# Mutations at the interface of a minibinder with a transcriptional repressor

The target was a transcriptional repressor with this sequence: MPHKTQQRSSILEVMEELGRPVTPSELLKHASVKSPGLGLATVYRALKQLVKTGKSRKIEISGVPPHYEVFHKNDHHHFFVCEECLTMSVLDGCIGNFNKILPAGCRIKSHEVVIYGECKDCVN

The starting minibinder was: NEERREERRERRVDRIIEMLMMEEFDEMEDELSEKFGKLYEANGGEWSEELEEAYDEAFDEAFEKMQKKMEALKKELLQ

Structure prediction before any mutation:
Amino acid sequence: MPHKTQQRSSILEVMEELGRPVTPSELLKHASVKSPGLGLATVYRALKQLVKTGKSRKIEISGVPPHYEVFHKNDHHHFFVCEECLTMSVLDGCIGNFNKILPAGCRIKSHEVVIYGECKDCVN
Amino acid sequence: NEERREERRERRVDRIIEMLMMEEFDEMEDELSEKFGKLYEANGGEWSEELEEAYDEAFDEAFEKMQKKMEALKKELLQ
């Protein structure tokens, strides 16, 4: 296996290519294409260090596994969670004008939205 | 169809296992940090190459045990 620094850089590069939050298992699957023999323990160690050094962030949403992504300051994500398969995805686009529901005299500084439902694979 | 239902069930089980694994990982990491923090102090406040190697080895052993536990649980949940 490559040196720890090379492994972390390789993992971060895969995260940048994916461009979305992923679980450690999803990350291993994609990183293994370029690094055969890469182990899950190595991915966990790399993600811990990448979060500690501020290069990645951990996304914790109740009811789904933690996801990880490359850290970008002031990222605002809206998430969809399938309650049947526990898959999480990032929503594209604008969800609406939050000012319409804001109490008078308040300003928005940031927001995050989590929508729960059934994904297309689970809808019957 | 049944094939799609089985795939959805396995995905759900995989997600549950991953959530549990992350919870156990946090506990495992806390225990290792406490143990090796004490060894660091006993070593005069120096993080030697030998201490780092011992930490890495302990980490790999604990992670392997956790991973085996989770694989066994996955098999039970999919029965």

Every structure and binding outcome described here was predicted by computation, not measured.

## The two binder helices at target residues 23–25 and 40–45

The first trial introduced E52I/F63Y into the starting design, the initial reference. In the binder's second helix, Glu52 had formed a salt bridge with target Lys4, and Phe63 had rested against target Leu40, Ala41 and Tyr44. Once both mutations were introduced, the predicted interaction weakened sharply. Ile52 touched target Pro2, Tyr63 retained only Ala41, and binder Asp56 and Asp60 also lost their salt bridges. Either mutation could have been responsible.

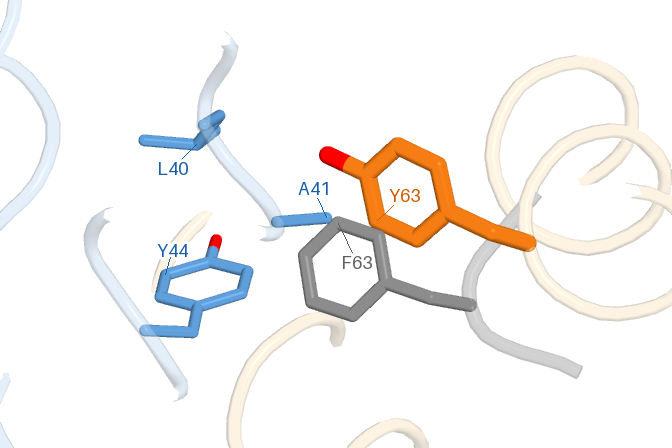
F63Y beside target Leu40, Ala41 and Tyr44, with the old side chain gray, the new one orange and target residues blue. These views use one predicted model apiece and draw its polar contacts as dashes; some don't hold up in repeat predictions, and the text doesn't count them.

F63K alone replaced the same ring with a charged chain. Predicted affinity fell steeply. The variant could not be placed on the target with confidence, so its contacts were unknown, although a charge probably suited this nonpolar patch poorly.

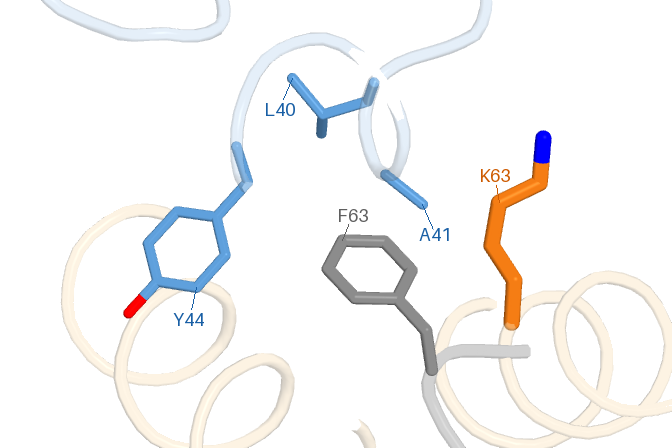
F63K with target Leu40, Ala41 and Tyr44.

E18L altered a first-helix glutamate that hydrogen-bonded to target Thr23 and Ser25 and lay against Thr23 and Pro65. The variant lost much of its predicted affinity. Leucine preserved the packing but could form neither hydrogen bond, suggesting that the site needed a polar partner.

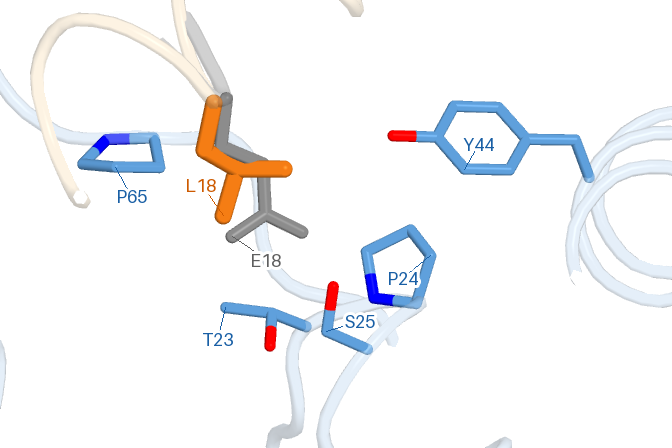
E18L with target Thr23, Ser25 and Pro65.

D60Y/F63V changed both the Phe63 ring and binder Asp60, which had paired with target Arg45. With these mutations, the modelled interaction weakened. Tyr60 met target Ala41 and hydrogen-bonded to Thr42, while Val63 reached only Ala41. Valine may have been too short to span the patch, but its effect was not isolated.

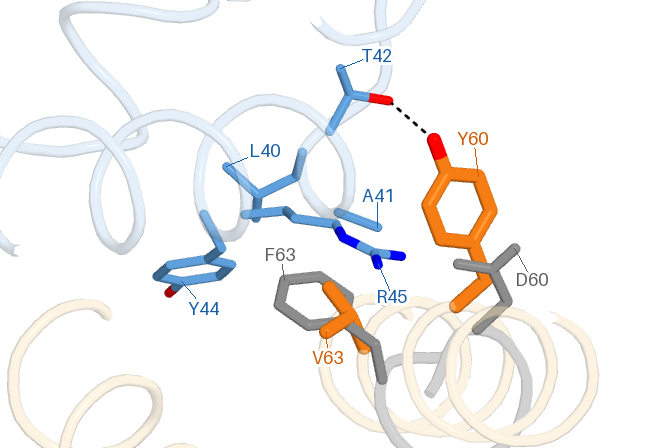
D60Y/F63V with target Leu40, Ala41, Thr42, Tyr44 and Arg45.

F59M replaced a neighbouring binder ring that leaned on target Ala41 and Arg45. Predicted affinity went down. Methionine only grazed Arg45, and binder Met21 lost contact with target Tyr44. A flexible chain apparently covered this surface less well than a flat ring.

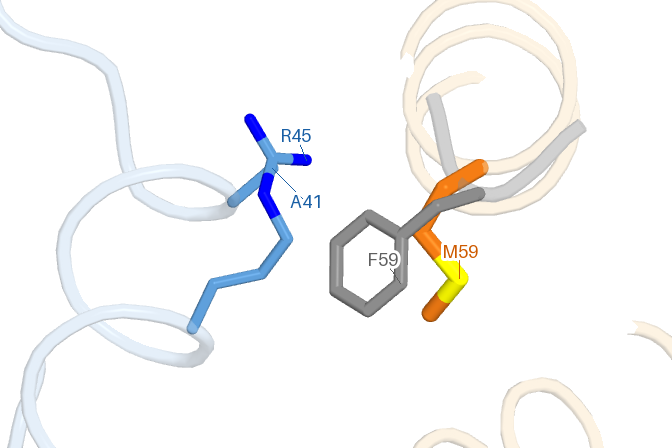
F59M with target Ala41 and Arg45.

R8H/E18Y changed Glu18 together with binder Arg8, which touched target Cys122 and hydrogen-bonded to the Asp121 backbone. This variant was predicted to lose a great deal of affinity. His8 kept only the Cys122 contact. Tyr18 spread over target Thr23, Pro24, Pro65 and Pro66 and bonded to the Pro66 backbone, but the bonds to Thr23 and Ser25 disappeared. Their loss echoed E18L, though R8H may also have contributed.

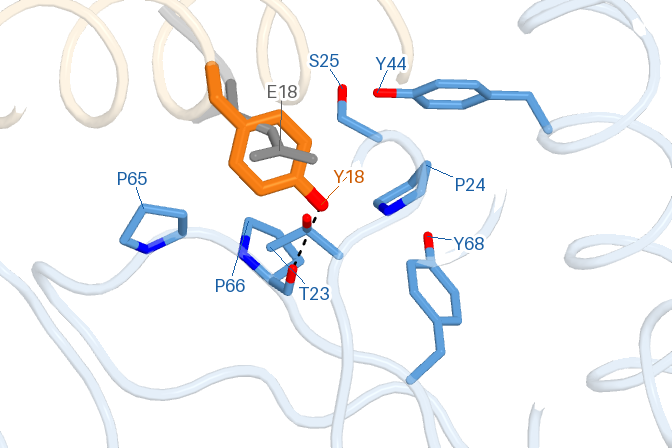
E18Y with target Thr23, Pro24, Ser25, Pro65 and Pro66.

## The first helix along target residues 83–86

R12A/D56N removed two binder charges. Arg12 had hydrogen-bonded to the backbone of target Glu83 and Glu84 and touched Leu86, while Asp56 had paired with target Lys4. Once the pair was introduced, the computed interaction weakened. Ala12 touched only target Cys85, and Asn56 scarcely reached Lys4 or Arg45. Lost packing, lost polar bonds or both could account for this.

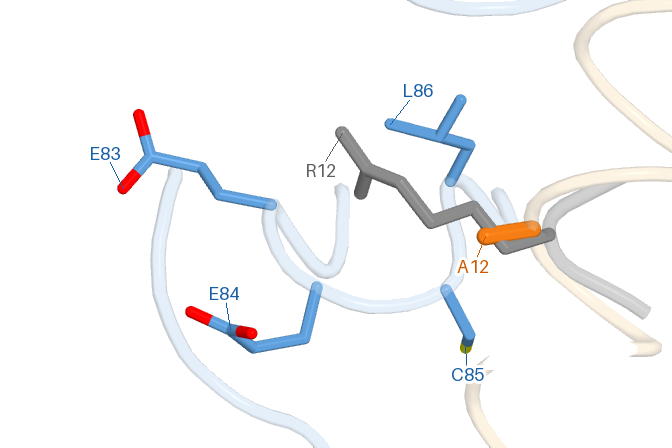
R12A with target Glu83, Glu84, Cys85 and Leu86.

R12M/R15E changed Arg12 alongside binder Arg15, which formed a salt bridge with target Glu26 and lay against Pro65 and Leu86. Predicted affinity stayed about the same, and the reference was retained. Met12 covered target Cys85 and Leu86, and Glu15 still touched Pro65 and Leu86. The arginines' polar bonds thus seemed dispensable when packing survived, although opposing effects could have cancelled.

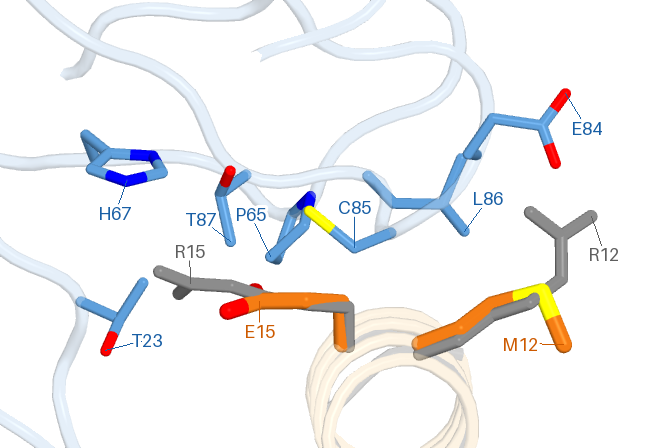
R12M/R15E with target Pro65, Glu84, Cys85 and Leu86.

## The rings and polar groups around target Tyr44

F63W enlarged the binder ring facing target Leu40, Ala41 and Tyr44. The variant lost predicted affinity. Tryptophan retained all three contacts, but binder Glu52 and Asp60 lost their salt bridges, perhaps because the extra bulk shifted the second helix.

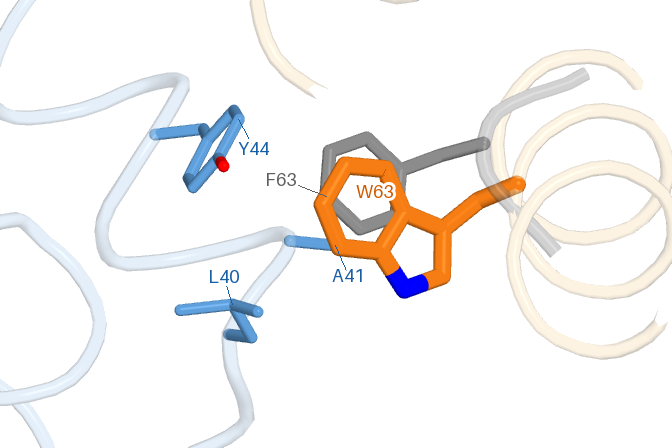
F63W with target Leu40, Ala41 and Tyr44.

E18D shortened the binder acid that bonded to target Thr23 and Ser25. Once it was introduced, the modelled interaction persisted essentially unaltered, and the mutation was not adopted. Aspartate gave up Thr23 but kept the Ser25 bond and Pro65 contact. Considered alongside E18L, this pointed to Ser25 as the more important partner.

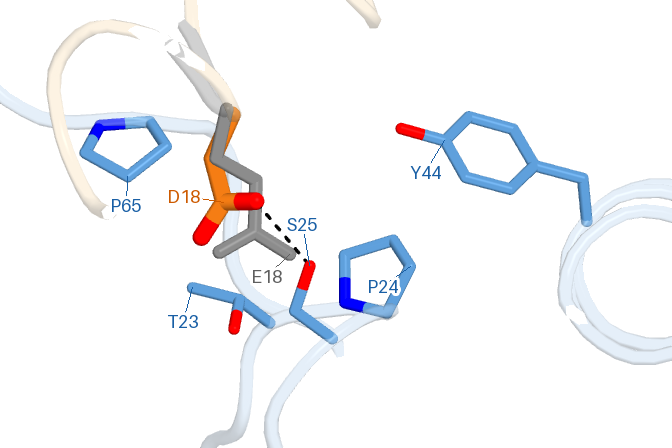
E18D with target Thr23, Ser25 and Pro65.

F25Y/D60F modified binder Phe25, which rested on target Tyr44, and Asp60, the partner of target Arg45. Predicted affinity went up, and this variant became the reference. Tyr25 stayed against Tyr44, while Phe60 exchanged the salt bridge for contact with target Ala41. Additional nonpolar cover may have helped, but neither mutation could be credited separately.

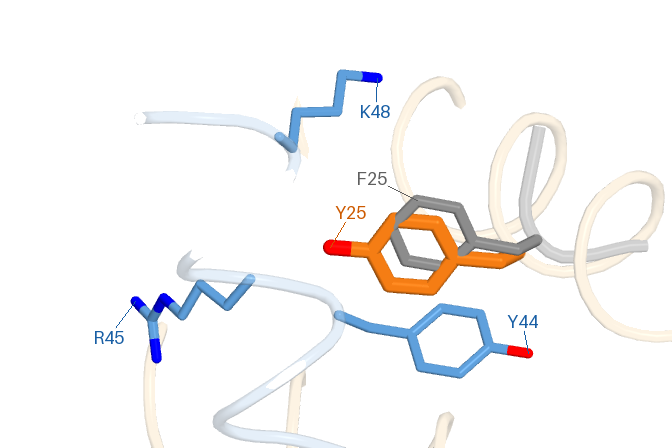
F25Y with target Tyr44, Arg45 and Lys48.

## The contacts near target Cys85 and Leu40

R11Y/F63Y changed binder Arg11, which lay against target Cys85, and Phe63 on the Leu40 patch. The variant lost substantial predicted affinity. Tyr11 hardly met Cys85. Tyr63 touched target Ala41 and bonded to its backbone but again left Leu40 and Tyr44, and binder Phe60 lost Ala41. The hydroxyl may have drawn the ring out of position, though R11Y could have shared the cost.

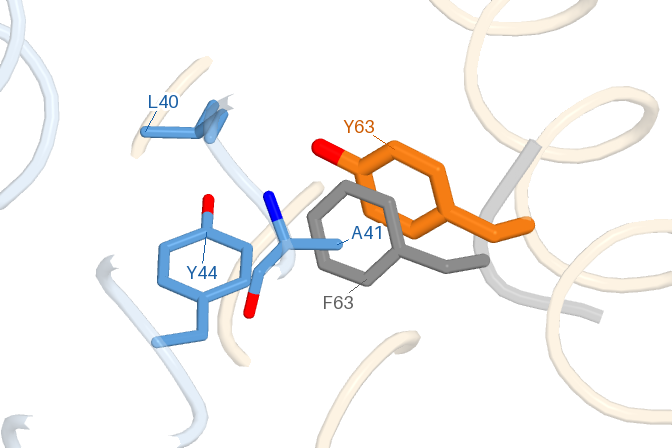
F63Y with target Leu40, Ala41 and Tyr44.

R11V/F63L placed aliphatic side chains at the same two sites. With both introduced, the predicted interaction weakened greatly. Val11 preserved the Cys85 contact, whereas Leu63 merely brushed Ala41, and binder Glu52 lost its salt bridge. The vacated patch was the likelier, though unproven, cause.

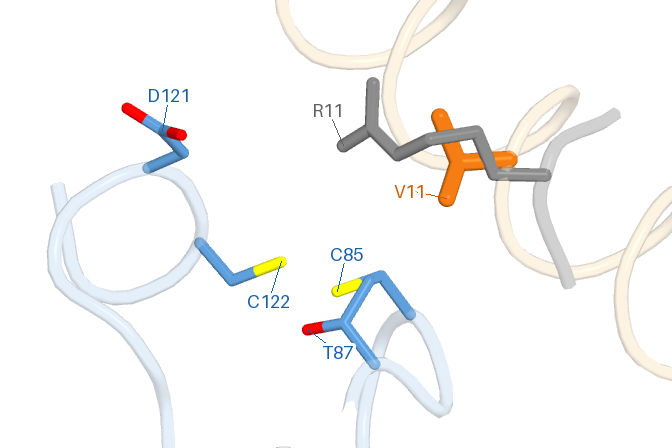
R11V with target Cys85, Thr87, Asp121 and Cys122.

R15M/F63L combined that leucine with a mutation of binder Arg15, which in this reference touched target Pro65 and Leu86 without bridging to Glu26. Predicted affinity dropped sharply. Met15 maintained both contacts, but Leu63 reached only Ala41. The two leucine variants together suggested that hydrophobicity alone was insufficient at position 63.

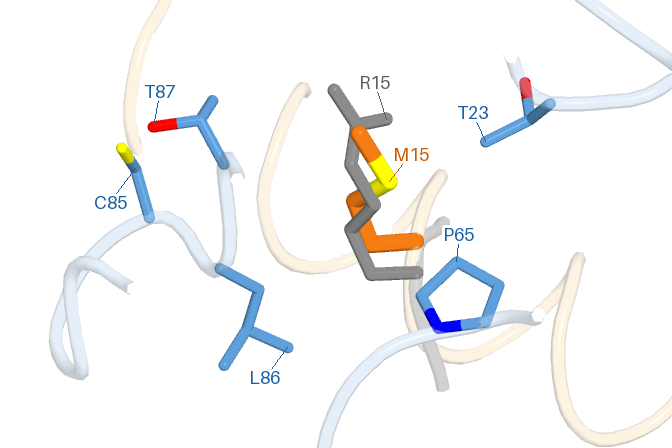
R15M with target Pro65, Cys85 and Leu86.

## The first helix from target Leu86 to Lys48

R15N alone put a short amide in place of the arginine against target Pro65 and Leu86. The variant gained predicted affinity and became the reference. Asn15 kept both contacts and added hydrogen bonds to the backbone of target Cys85 and Leu86. These probably explained the gain, which came even though binder Glu18 lost its bond to Thr23.

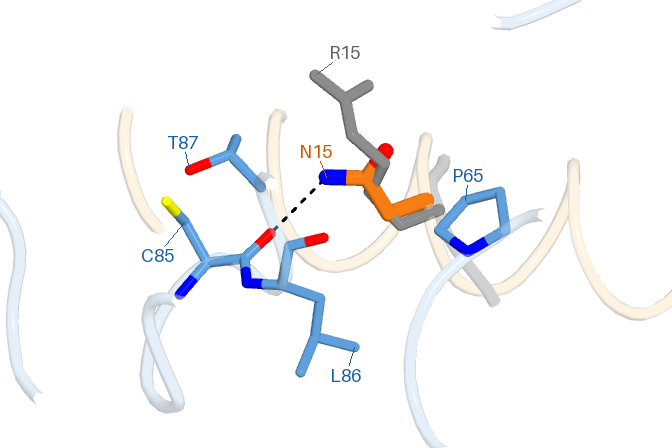
R15N with target Pro65, Cys85 and Leu86.

N15R/Y25F reverted both the backbone-bonded Asn15 and binder Tyr25, which lay on target Tyr44. Once the reversions were introduced, the computed interaction weakened. Arg15 paired with target Glu26 but made no backbone bonds, binder Ile16 lost target Leu86, and Phe25 remained on Tyr44. This agreed with the preceding trial but left the value of the Tyr25 hydroxyl unresolved.

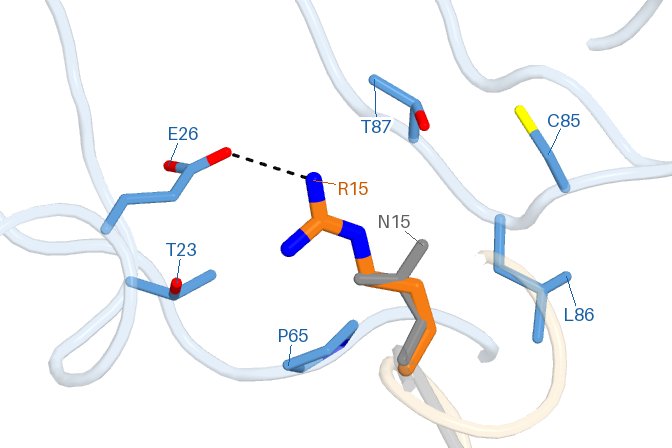
N15R with target Glu26, Pro65, Cys85 and Leu86.

E18D was then tested in the current reference, where Glu18 touched target Thr23 and Pro65 and bonded to the side chain and backbone of Ser25. Predicted affinity stayed about level, so glutamate was kept. Aspartate again held Pro65 and a Ser25 bond, which appeared sufficient.

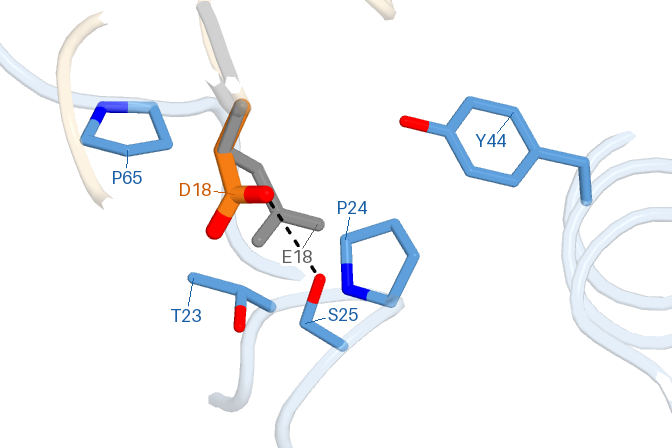
E18D with target Thr23, Ser25 and Pro65.

E29D/Y55Q altered binder Glu29, which packed and formed a salt bridge with target Lys48, and Tyr55, which only skimmed target Arg45. The variant roughly kept its predicted affinity and was not carried forward. Asp29 preserved both interactions with Lys48, and Gln55 made no lasting target contact, suggesting that these peripheral positions were tolerant.

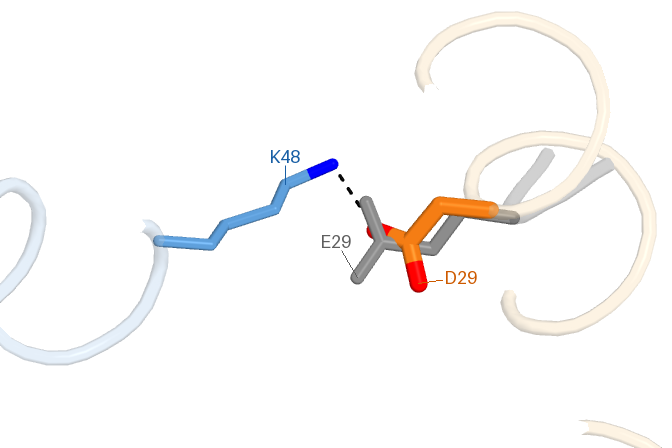
E29D with target Lys48.

## The binding surface as a whole

The best design carried R15N/F25Y/D60F. It had a confidently modelled interface and was predicted to bind far better than the starting design.

Its sequence was: NEERREERRERRVDNIIEMLMMEEYDEMEDELSEKFGKLYEANGGEWSEELEEAYDEAFFEAFEKMQKKMEALKKELLQ

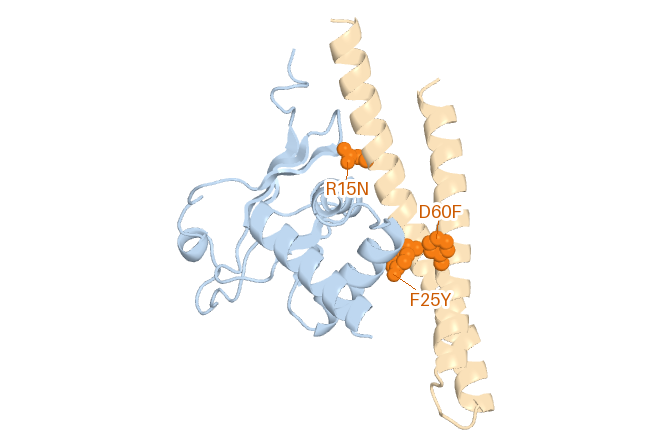
The whole final complex, with the target pale blue, the binder pale orange and the side chains that differ from the start as orange spheres.

The predictions favored phenylalanine at binder position 63, spanning target Leu40, Ala41 and Tyr44, and at position 59, against Ala41 and Arg45. Every variant that replaced Phe63 fared worse, although only lysine and tryptophan were tested alone. Tyr25 and Phe60 were favored as a pair. Binder Met19, Met21 and Met22 supplied further nonpolar contact around target Pro65 and Tyr44 but were never varied.

On the first helix, the predictions favored asparagine at position 15 to bond with the backbone of target Cys85 and Leu86, and either acid at position 18 to bond with Ser25. Position 12 appeared to need enough length to reach Leu86. Binder acids at 29, 52 and 56 complemented target Lys48, Lys4 and Arg45, though their individual worth was not established. The changes to avoid, by these predictions, were replacing Phe63, trading the Phe59 ring for a flexible chain, and placing a residue at position 18 that abandons Ser25.